The target is a bacterial winged helix DNA-binding protein.

Target sequence: MVRRAPSTEVDAEYLHRLEDAKRASVAQLLFRCARRVDELAVATLELPPGAPRPRRAHTALFPHLDFEGRRLTDLASAVGVTKQAVGPLLDELEEMGVVERIPDPVDGRAKLVRFSAKGREALLHGLTHLKEVEARLAEGIGAKKMRALHDALLALDAHLDDLGA

Starting binder sequence: MNVDYLSESQKEHLVRSFGRYIGISYEDVEEVLRENAGKSAEEKLLALAEKQYGEKAEKKLEQELIYSIIFFKILLYL

This is the structural model for those sequences.
Amino acid sequence: MVRRAPSTEVDAEYLHRLEDAKRASVAQLLFRCARRVDELAVATLELPPGAPRPRRAHTALFPHLDFEGRRLTDLASAVGVTKQAVGPLLDELEEMGVVERIPDPVDGRAKLVRFSAKGREALLHGLTHLKEVEARLAEGIGAKKMRALHDALLALDAHLDDLGA
Amino acid sequence: MNVDYLSESQKEHLVRSFGRYIGISYEDVEEVLRENAGKSAEEKLLALAEKQYGEKAEKKLEQELIYSIIFFKILLYL
Repeated sequence: MVRRAPSTEVDAEYLHRLEDAKRASVAQLLFRCARRVDELAVATLELPPGAPRPRRAHTALFPHLDFEGRRLTDLASAVGVTKQAVGPLLDELEEMGVVERIPDPVDGRAKLVRFSAKGREALLHGLTHLKEVEARLAEGIGAKKMRALHDALLALDAHLDDLGA
Repeated sequence: MNVDYLSESQKEHLVRSFGRYIGISYEDVEEVLRENAGKSAEEKLLALAEKQYGEKAEKKLEQELIYSIIFFKILLYL
């Protein structure tokens, strides 16, 4: 096979083709807009420069937390780490006020980890923030398009549920 | 950069919401905001923090703002 043009430069025609293909894909736009909406929402928070962020080890726990509570061993298994590794991470999140430990009502010797009371109010605050950003976006693209997007997302979400996703 | 996208009315709504998050009653949030009418969102946040934390307000406000971003990111997983 004959090697074509130098591999160290990205062909401008390739970049144009790639961008066109990305713009034609609903799924690609969904991922791209989700990232950009998140970045915009974060940019409208009044954070001090250099504010500490949760480590990646902490953020790996987030999908597995809930309001009812999970056993530490179940959290460790879900993340794919040892109980010894997850305990200190949970200690740090508890110190931040993200989670709390409560006795397991089924087995009083065990503890459950769940979002703290302060964490529940903070989630409501975050939802309020997101809605304010969305209102400005609706002004920019128009209320009709935002309603159409919302309806389409609900339909997609329901269909994905039907597929077992 | 984060300030100019939202309207002043939206910022005030978020300031109220932040006051609730840090544990101030609805009534006290409204009183603090009335006493600080015309001030910036940052000044109003500090006033809420002073109500809740007293002398530690500046340090605690910084911590609570940082914690609020943590919970905002958690929202993406719920």

The effect of every edit is inferred from prediction, with structures and outcomes alike computed rather than measured.

Round 1 makes the edit Ile69Gln in the binder's fourth helix, and predicted affinity rises. Isoleucine lies against the target's Val42, Leu45 and Leu47, while glutamine keeps only Val42 and Leu47. A polar side chain covering less of a hydrophobic patch does not explain the gain. Shifts elsewhere may contribute, since binder Tyr67 gains a hydrogen bond to the backbone of target Gly97, and binder Glu42 no longer sits close to the like charge of target Glu46. This variant becomes the working design.

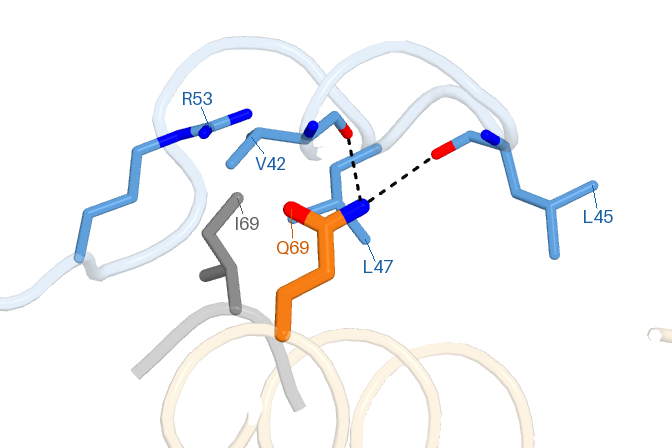
Ile69Gln, with the old side chain in gray, the new one in orange, and target Val42, Leu45, Leu47 and Arg53 in blue. In every panel, a dashed line is a polar contact in that particular model; the discussion ignores those that don't recur across predictions.

Round 2 tries Tyr67Met/Gln69Phe, both in the fourth helix, and computed binding goes up sharply. Phe69 touches target Leu45 and Arg53 as well as Val42 and Leu47, and its broad ring plausibly suits this largely nonpolar surface. Met67 rests only on target Gly97, giving up the tyrosine's wider packing and its hydrogen bonds to target Ser116 and the backbones of Gly97 and Gly119. A design can therefore lose hydrogen bonds and still come out ahead, although the gain cannot be assigned to either edit alone. Both are carried forward.

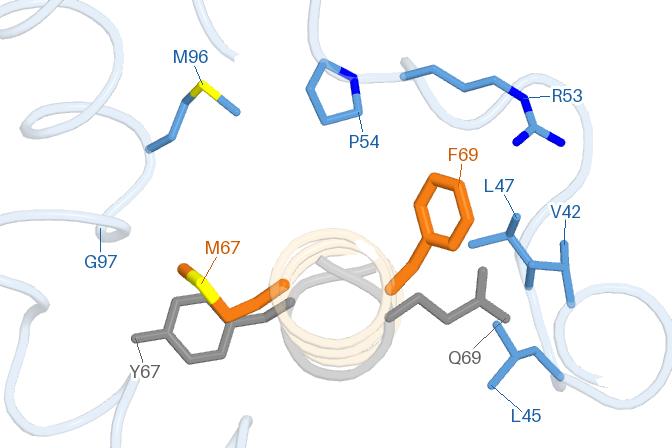
Tyr67Met/Gln69Phe among target Val42, Leu45, Leu47, Arg53, Pro54, Met96 and Gly97.

In round 3, Phe69Gln/Leu78Ser is disfavored by the calculation. Glutamine only grazes the patch that the ring covers. At the binder's C-terminal end, Leu78 rests against target Phe115 and Leu123, whereas the small, polar serine finds no lasting partner. Each edit removes hydrophobic contact, so either or both could be responsible. The working design keeps Phe69 and Leu78.

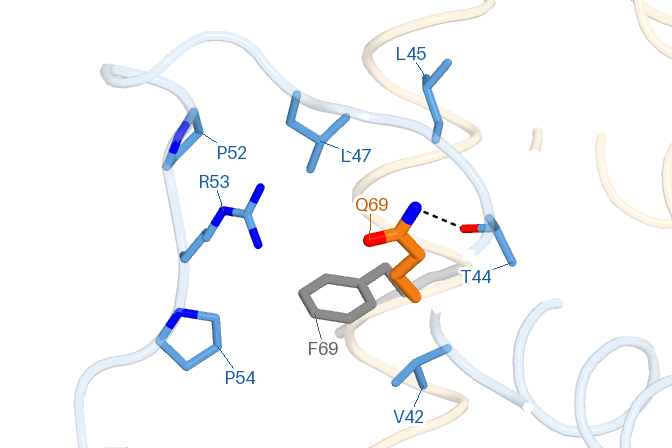
Phe69Gln beside target Val42, Thr44, Leu45, Leu47 and Arg53.

Round 4 brings Ile74Val to the fourth helix, and predicted affinity holds about steady. Valine is one carbon smaller but touches the same target residues, Phe62, Phe115 and Leu123. Both side chains are branched and nonpolar, and the extra carbon seems to add little here. The edit is not kept.

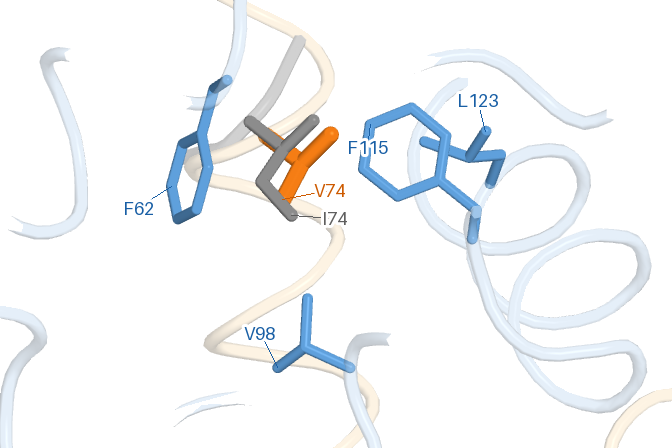
Ile74Val with target Phe62, Val98, Phe115 and Leu123.

With Phe69Leu in round 5, computed binding goes down. Of the ring's partners on the target, Val42, Leu45, Leu47 and Arg53, leucine retains only Leu47. Because this edit comes alone, it shows that the side chain at position 69 matters in its own right. Hydrophobicity is evidently not enough, which agrees with glutamine outranking isoleucine earlier, and the ring's reach and flat shape are the likelier advantage. Phe69 stays.

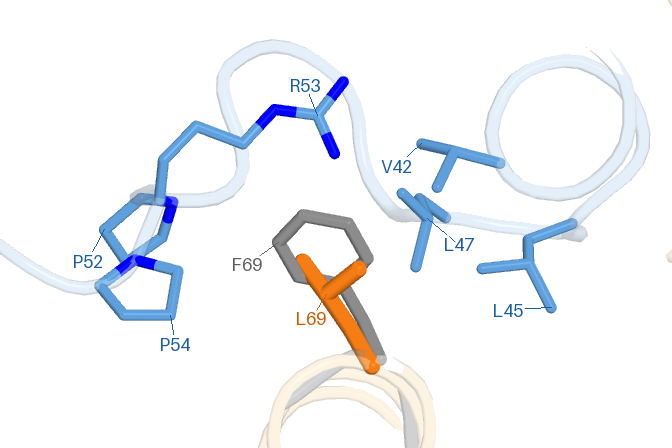
Phe69Leu near target Val42, Leu45, Leu47, Pro52, Arg53 and Pro54.

Round 6 tests Ile70Val, one step along the same helix, and the calculation shows no real preference. Either side chain touches target Pro54, and no contacts change elsewhere. Trimming a carbon probably costs little because the isoleucine makes so little contact to begin with. The working design is unchanged.

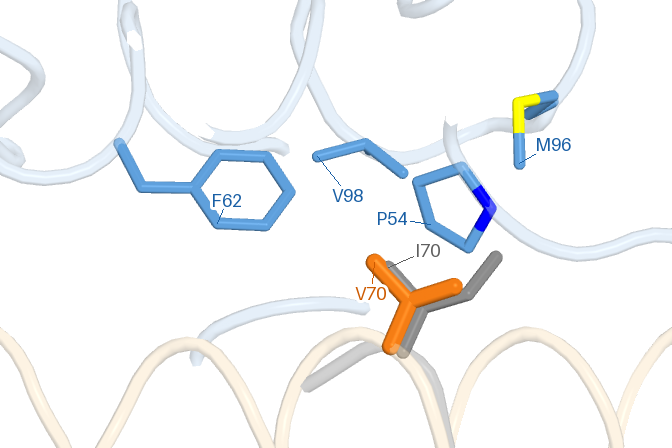
Ile70Val alongside target Pro54, Phe62, Met96 and Val98.

Round 7 places Phe18Leu in the binder's first helix, and predicted affinity falls steeply. Both residues lie against target His125, so the identity of the partner does not explain so large a drop. An aromatic ring may meet the histidine ring in a way that leucine cannot copy. The binder's N-terminal loop also shifts, with Tyr5 trading hydrogen bonds to the backbone of target Arg136 and Leu137 for one to the backbone of Leu40. Phe18 is retained.

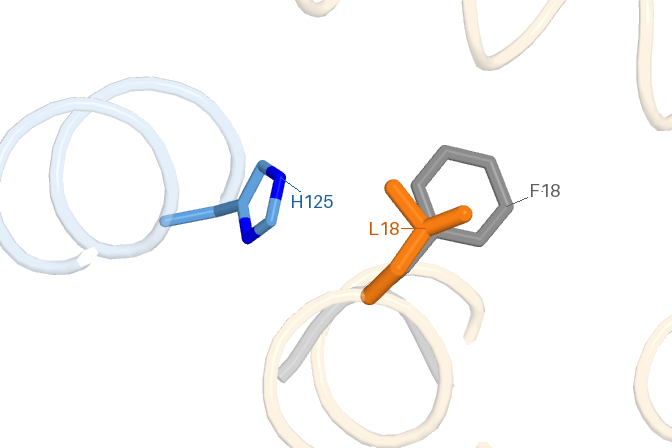
Phe18Leu next to target His125.

In round 8, Leu6Phe in the N-terminal loop leaves computed binding about where it was. The ring keeps leucine's contacts with target Thr44, Glu132 and Val133 and adds His129. Meanwhile the neighboring binder residue, Tyr5, loses its hydrogen bonds to the backbone of target Arg136 and Leu137. The gain and the loss may cancel, which is a reason to look beyond the edited residue when reading any result. The working design keeps Leu6.

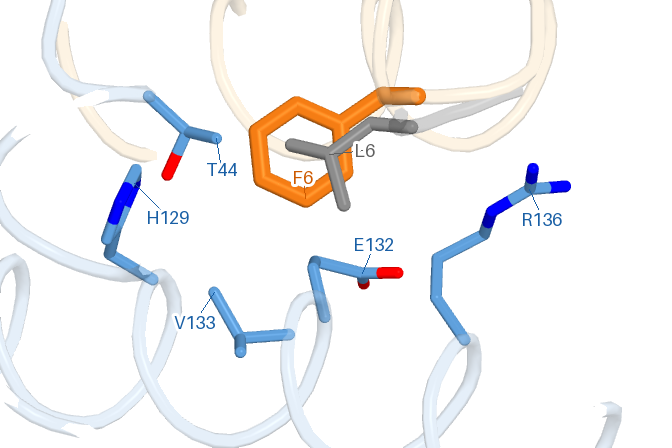
Leu6Phe among target Thr44, His129, Glu132, Val133 and Arg136.

Round 9 combines Leu14Arg/Tyr77His, and the pair is expected to hurt badly. In the first helix, Leu14 sits against target Thr128, His129 and Glu132. The long, charged arginine leaves those partners and instead forms a hydrogen bond to the backbone of target Thr44. In the fourth helix, His77 keeps the tyrosine's contact with target Phe62 but exchanges Pro63 for Thr59. Lost leucine packing is a plausible cause, but the smaller ring at position 77 could matter too, and this round cannot separate them. Neither edit is kept.

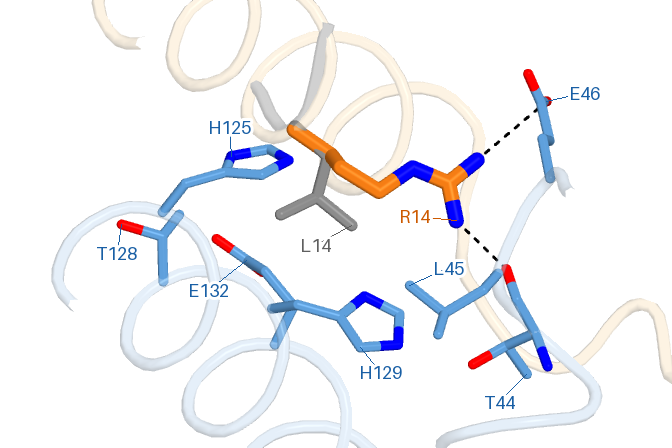
Leu14Arg with target Thr44, His125, Thr128, His129 and Glu132.

Round 10 puts Leu75Asp into the fourth helix, and the calculation strongly disfavors it. Leucine nestles against target Leu123, Gly126 and Leu127. With aspartate, the binder cannot be placed reliably on the target, so there are no trustworthy new contacts to compare. A likely reason is that burying a carboxylate on this nonpolar surface would strip away its water without supplying a charged partner. Aspartate is also a poor helix former. Leu75 remains.

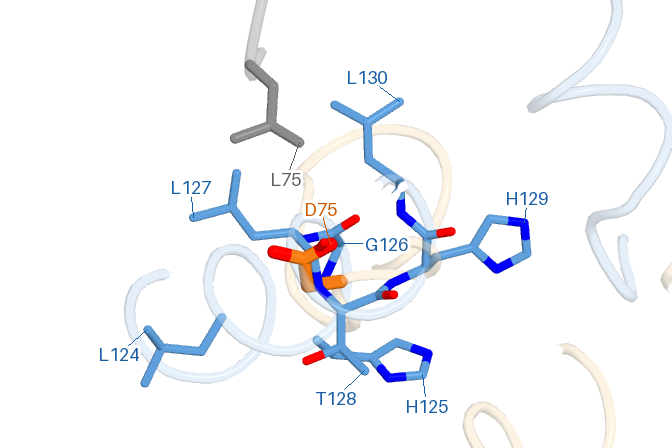
The Leu75Asp variant laid onto the working design's pose, with target Leu124, Gly126, Leu127 and Leu130.

Round 11 tries Glu62Lys, also in the fourth helix, and predicted affinity is essentially unchanged. Both residues lean on target Pro48, a contact that the carbon stem of either side chain could supply. Since reversing the charge makes so little difference, this position appears not to depend on electrostatics. The working design keeps Glu62.

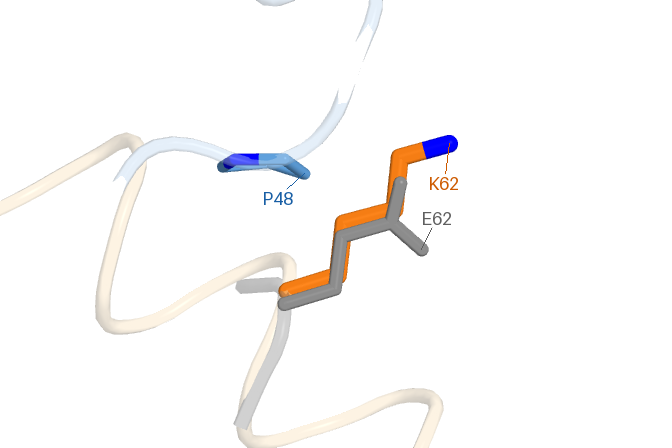
Glu62Lys beside target Pro48.

Round 12 tests Ile70Phe, and computed binding goes up. Where isoleucine touches only target Pro54, phenylalanine also reaches Arg53, His58, Leu93, Met96 and Val98. Binder Phe69 and Lys73 gain contact with target Pro54 as well. The ring appears to fill a mostly hydrophobic pocket, which would also account for the neutral result with valine, as both smaller side chains would leave that space largely empty. Tolerance of a smaller residue does not mean that a position has nothing to offer. Phe70 joins the working design.

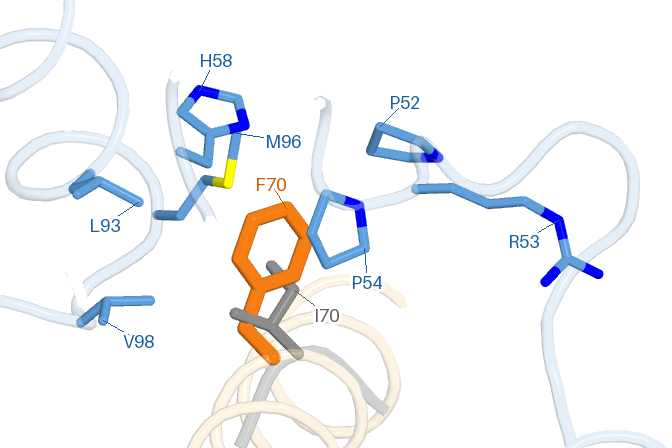
Ile70Phe among target Arg53, Pro54, His58, Leu93, Met96 and Val98.

Round 13 returns to Ile74Val, now with Phe70 one helical turn away, and it is expected neither to help nor to hurt. Isoleucine here touches target Phe62 and Phe115. Valine touches both and adds Leu123, while binder Phe72 loses contact with target Leu45. The larger neighbor does not seem to create a preference between the two branched residues, and Ile74 stays.

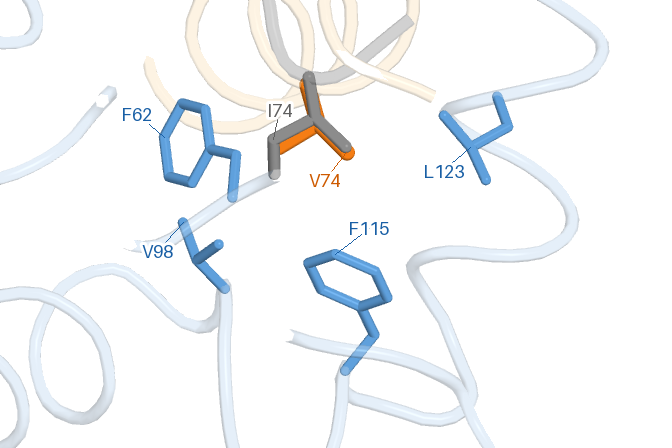
Ile74Val near target Phe62, Val98, Phe115 and Leu123.

Round 14 applies Leu6Phe to the current working design, and predicted affinity hardly moves. As before, the ring adds target His129 to the leucine's contacts, and binder Tyr5 gives up its hydrogen bonds to the backbone of target Arg136 and Leu137. Seeing the same exchange in two backgrounds suggests that the loop accommodates the ring at its neighbor's expense. The edit is set aside.

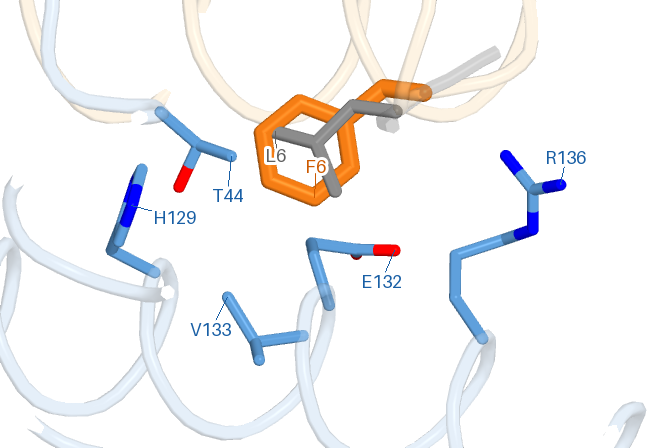
Leu6Phe alongside target Thr44, His129, Glu132, Val133 and Arg136.

In round 15, Glu42Asp in the binder's third helix makes no appreciable difference to computed binding. Glutamate only brushes target Glu46, while aspartate puts its negative charge close to that residue. Like charges repel, but little penalty appears, perhaps because water screens them at the rim of the interface. Glu42 is retained.

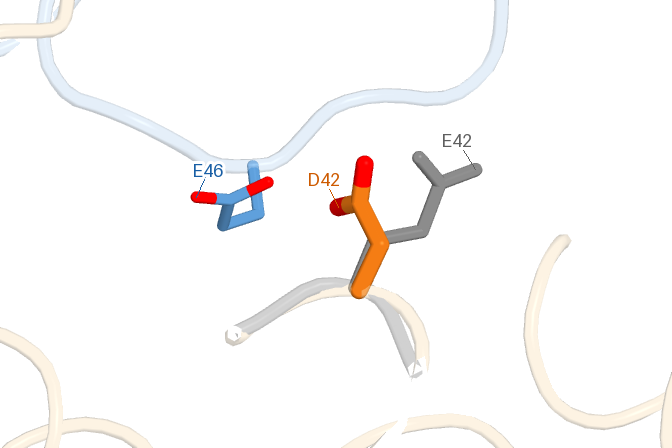
Glu42Asp next to target Glu46.

Round 16 makes the edit Phe18Glu, and predicted affinity falls a long way. Glutamate forms a hydrogen bond with target His125 in place of the ring's packing. Elsewhere, binder Tyr53 loses its hydrogen bond to target Lys118, and binder Leu65 and Ile66 come away from target Glu46 and Pro48, respectively. Both a nonpolar and a charged replacement fare much worse while still contacting His125, so the aromatic ring itself is probably what counts. The edit is not kept.

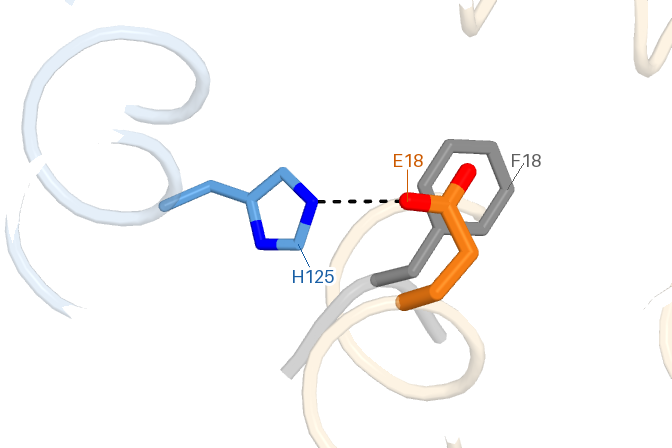
Phe18Glu beside target His125.

The best design overall is the working design from round 12. It differs from the start by Tyr67Met/Ile69Phe/Ile70Phe, its predicted affinity is far higher, and its interface is modelled with confidence.

Final binder sequence: MNVDYLSESQKEHLVRSFGRYIGISYEDVEEVLRENAGKSAEEKLLALAEKQYGEKAEKKLEQELIMSFFFFKILLYL

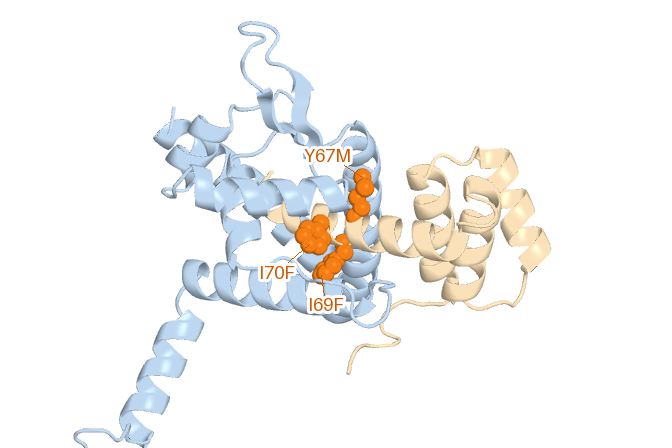
The whole final complex, with the target in pale blue, the binder in pale orange, and the side chains changed by Tyr67Met/Ile69Phe/Ile70Phe as orange spheres.

Against this target, the predictions favor a binder whose fourth helix presents a broad hydrophobic surface. They prefer phenylalanine at position 69, spanning target Val42, Leu45 and Leu47, and at position 70, reaching from target Pro54 to Leu93, Met96 and Val98. Position 75 is best left nonpolar against target Leu123 and Leu127, while position 74 accepts isoleucine or valine. Binder Phe71 and Phe72 extend the packing, and binder Glu64 and Lys73 form salt bridges with target Lys118 and Asp38, respectively, though no round tests these residues.

On the binder's first helix, the predictions strongly favor the aromatic Phe18 against target His125. Binder Leu14, Met67, Tyr77 and Leu78 also belong to the preferred design, with the caution that each is tested only alongside another edit. The substitutions tried at binder positions 6, 42 and 62 make little difference. The changes to avoid, according to the calculations, are shrinking the rings at positions 18, 69 and 70, placing an acidic side chain at 18 or 75, and counting on a new hydrogen bond to replace lost hydrophobic packing.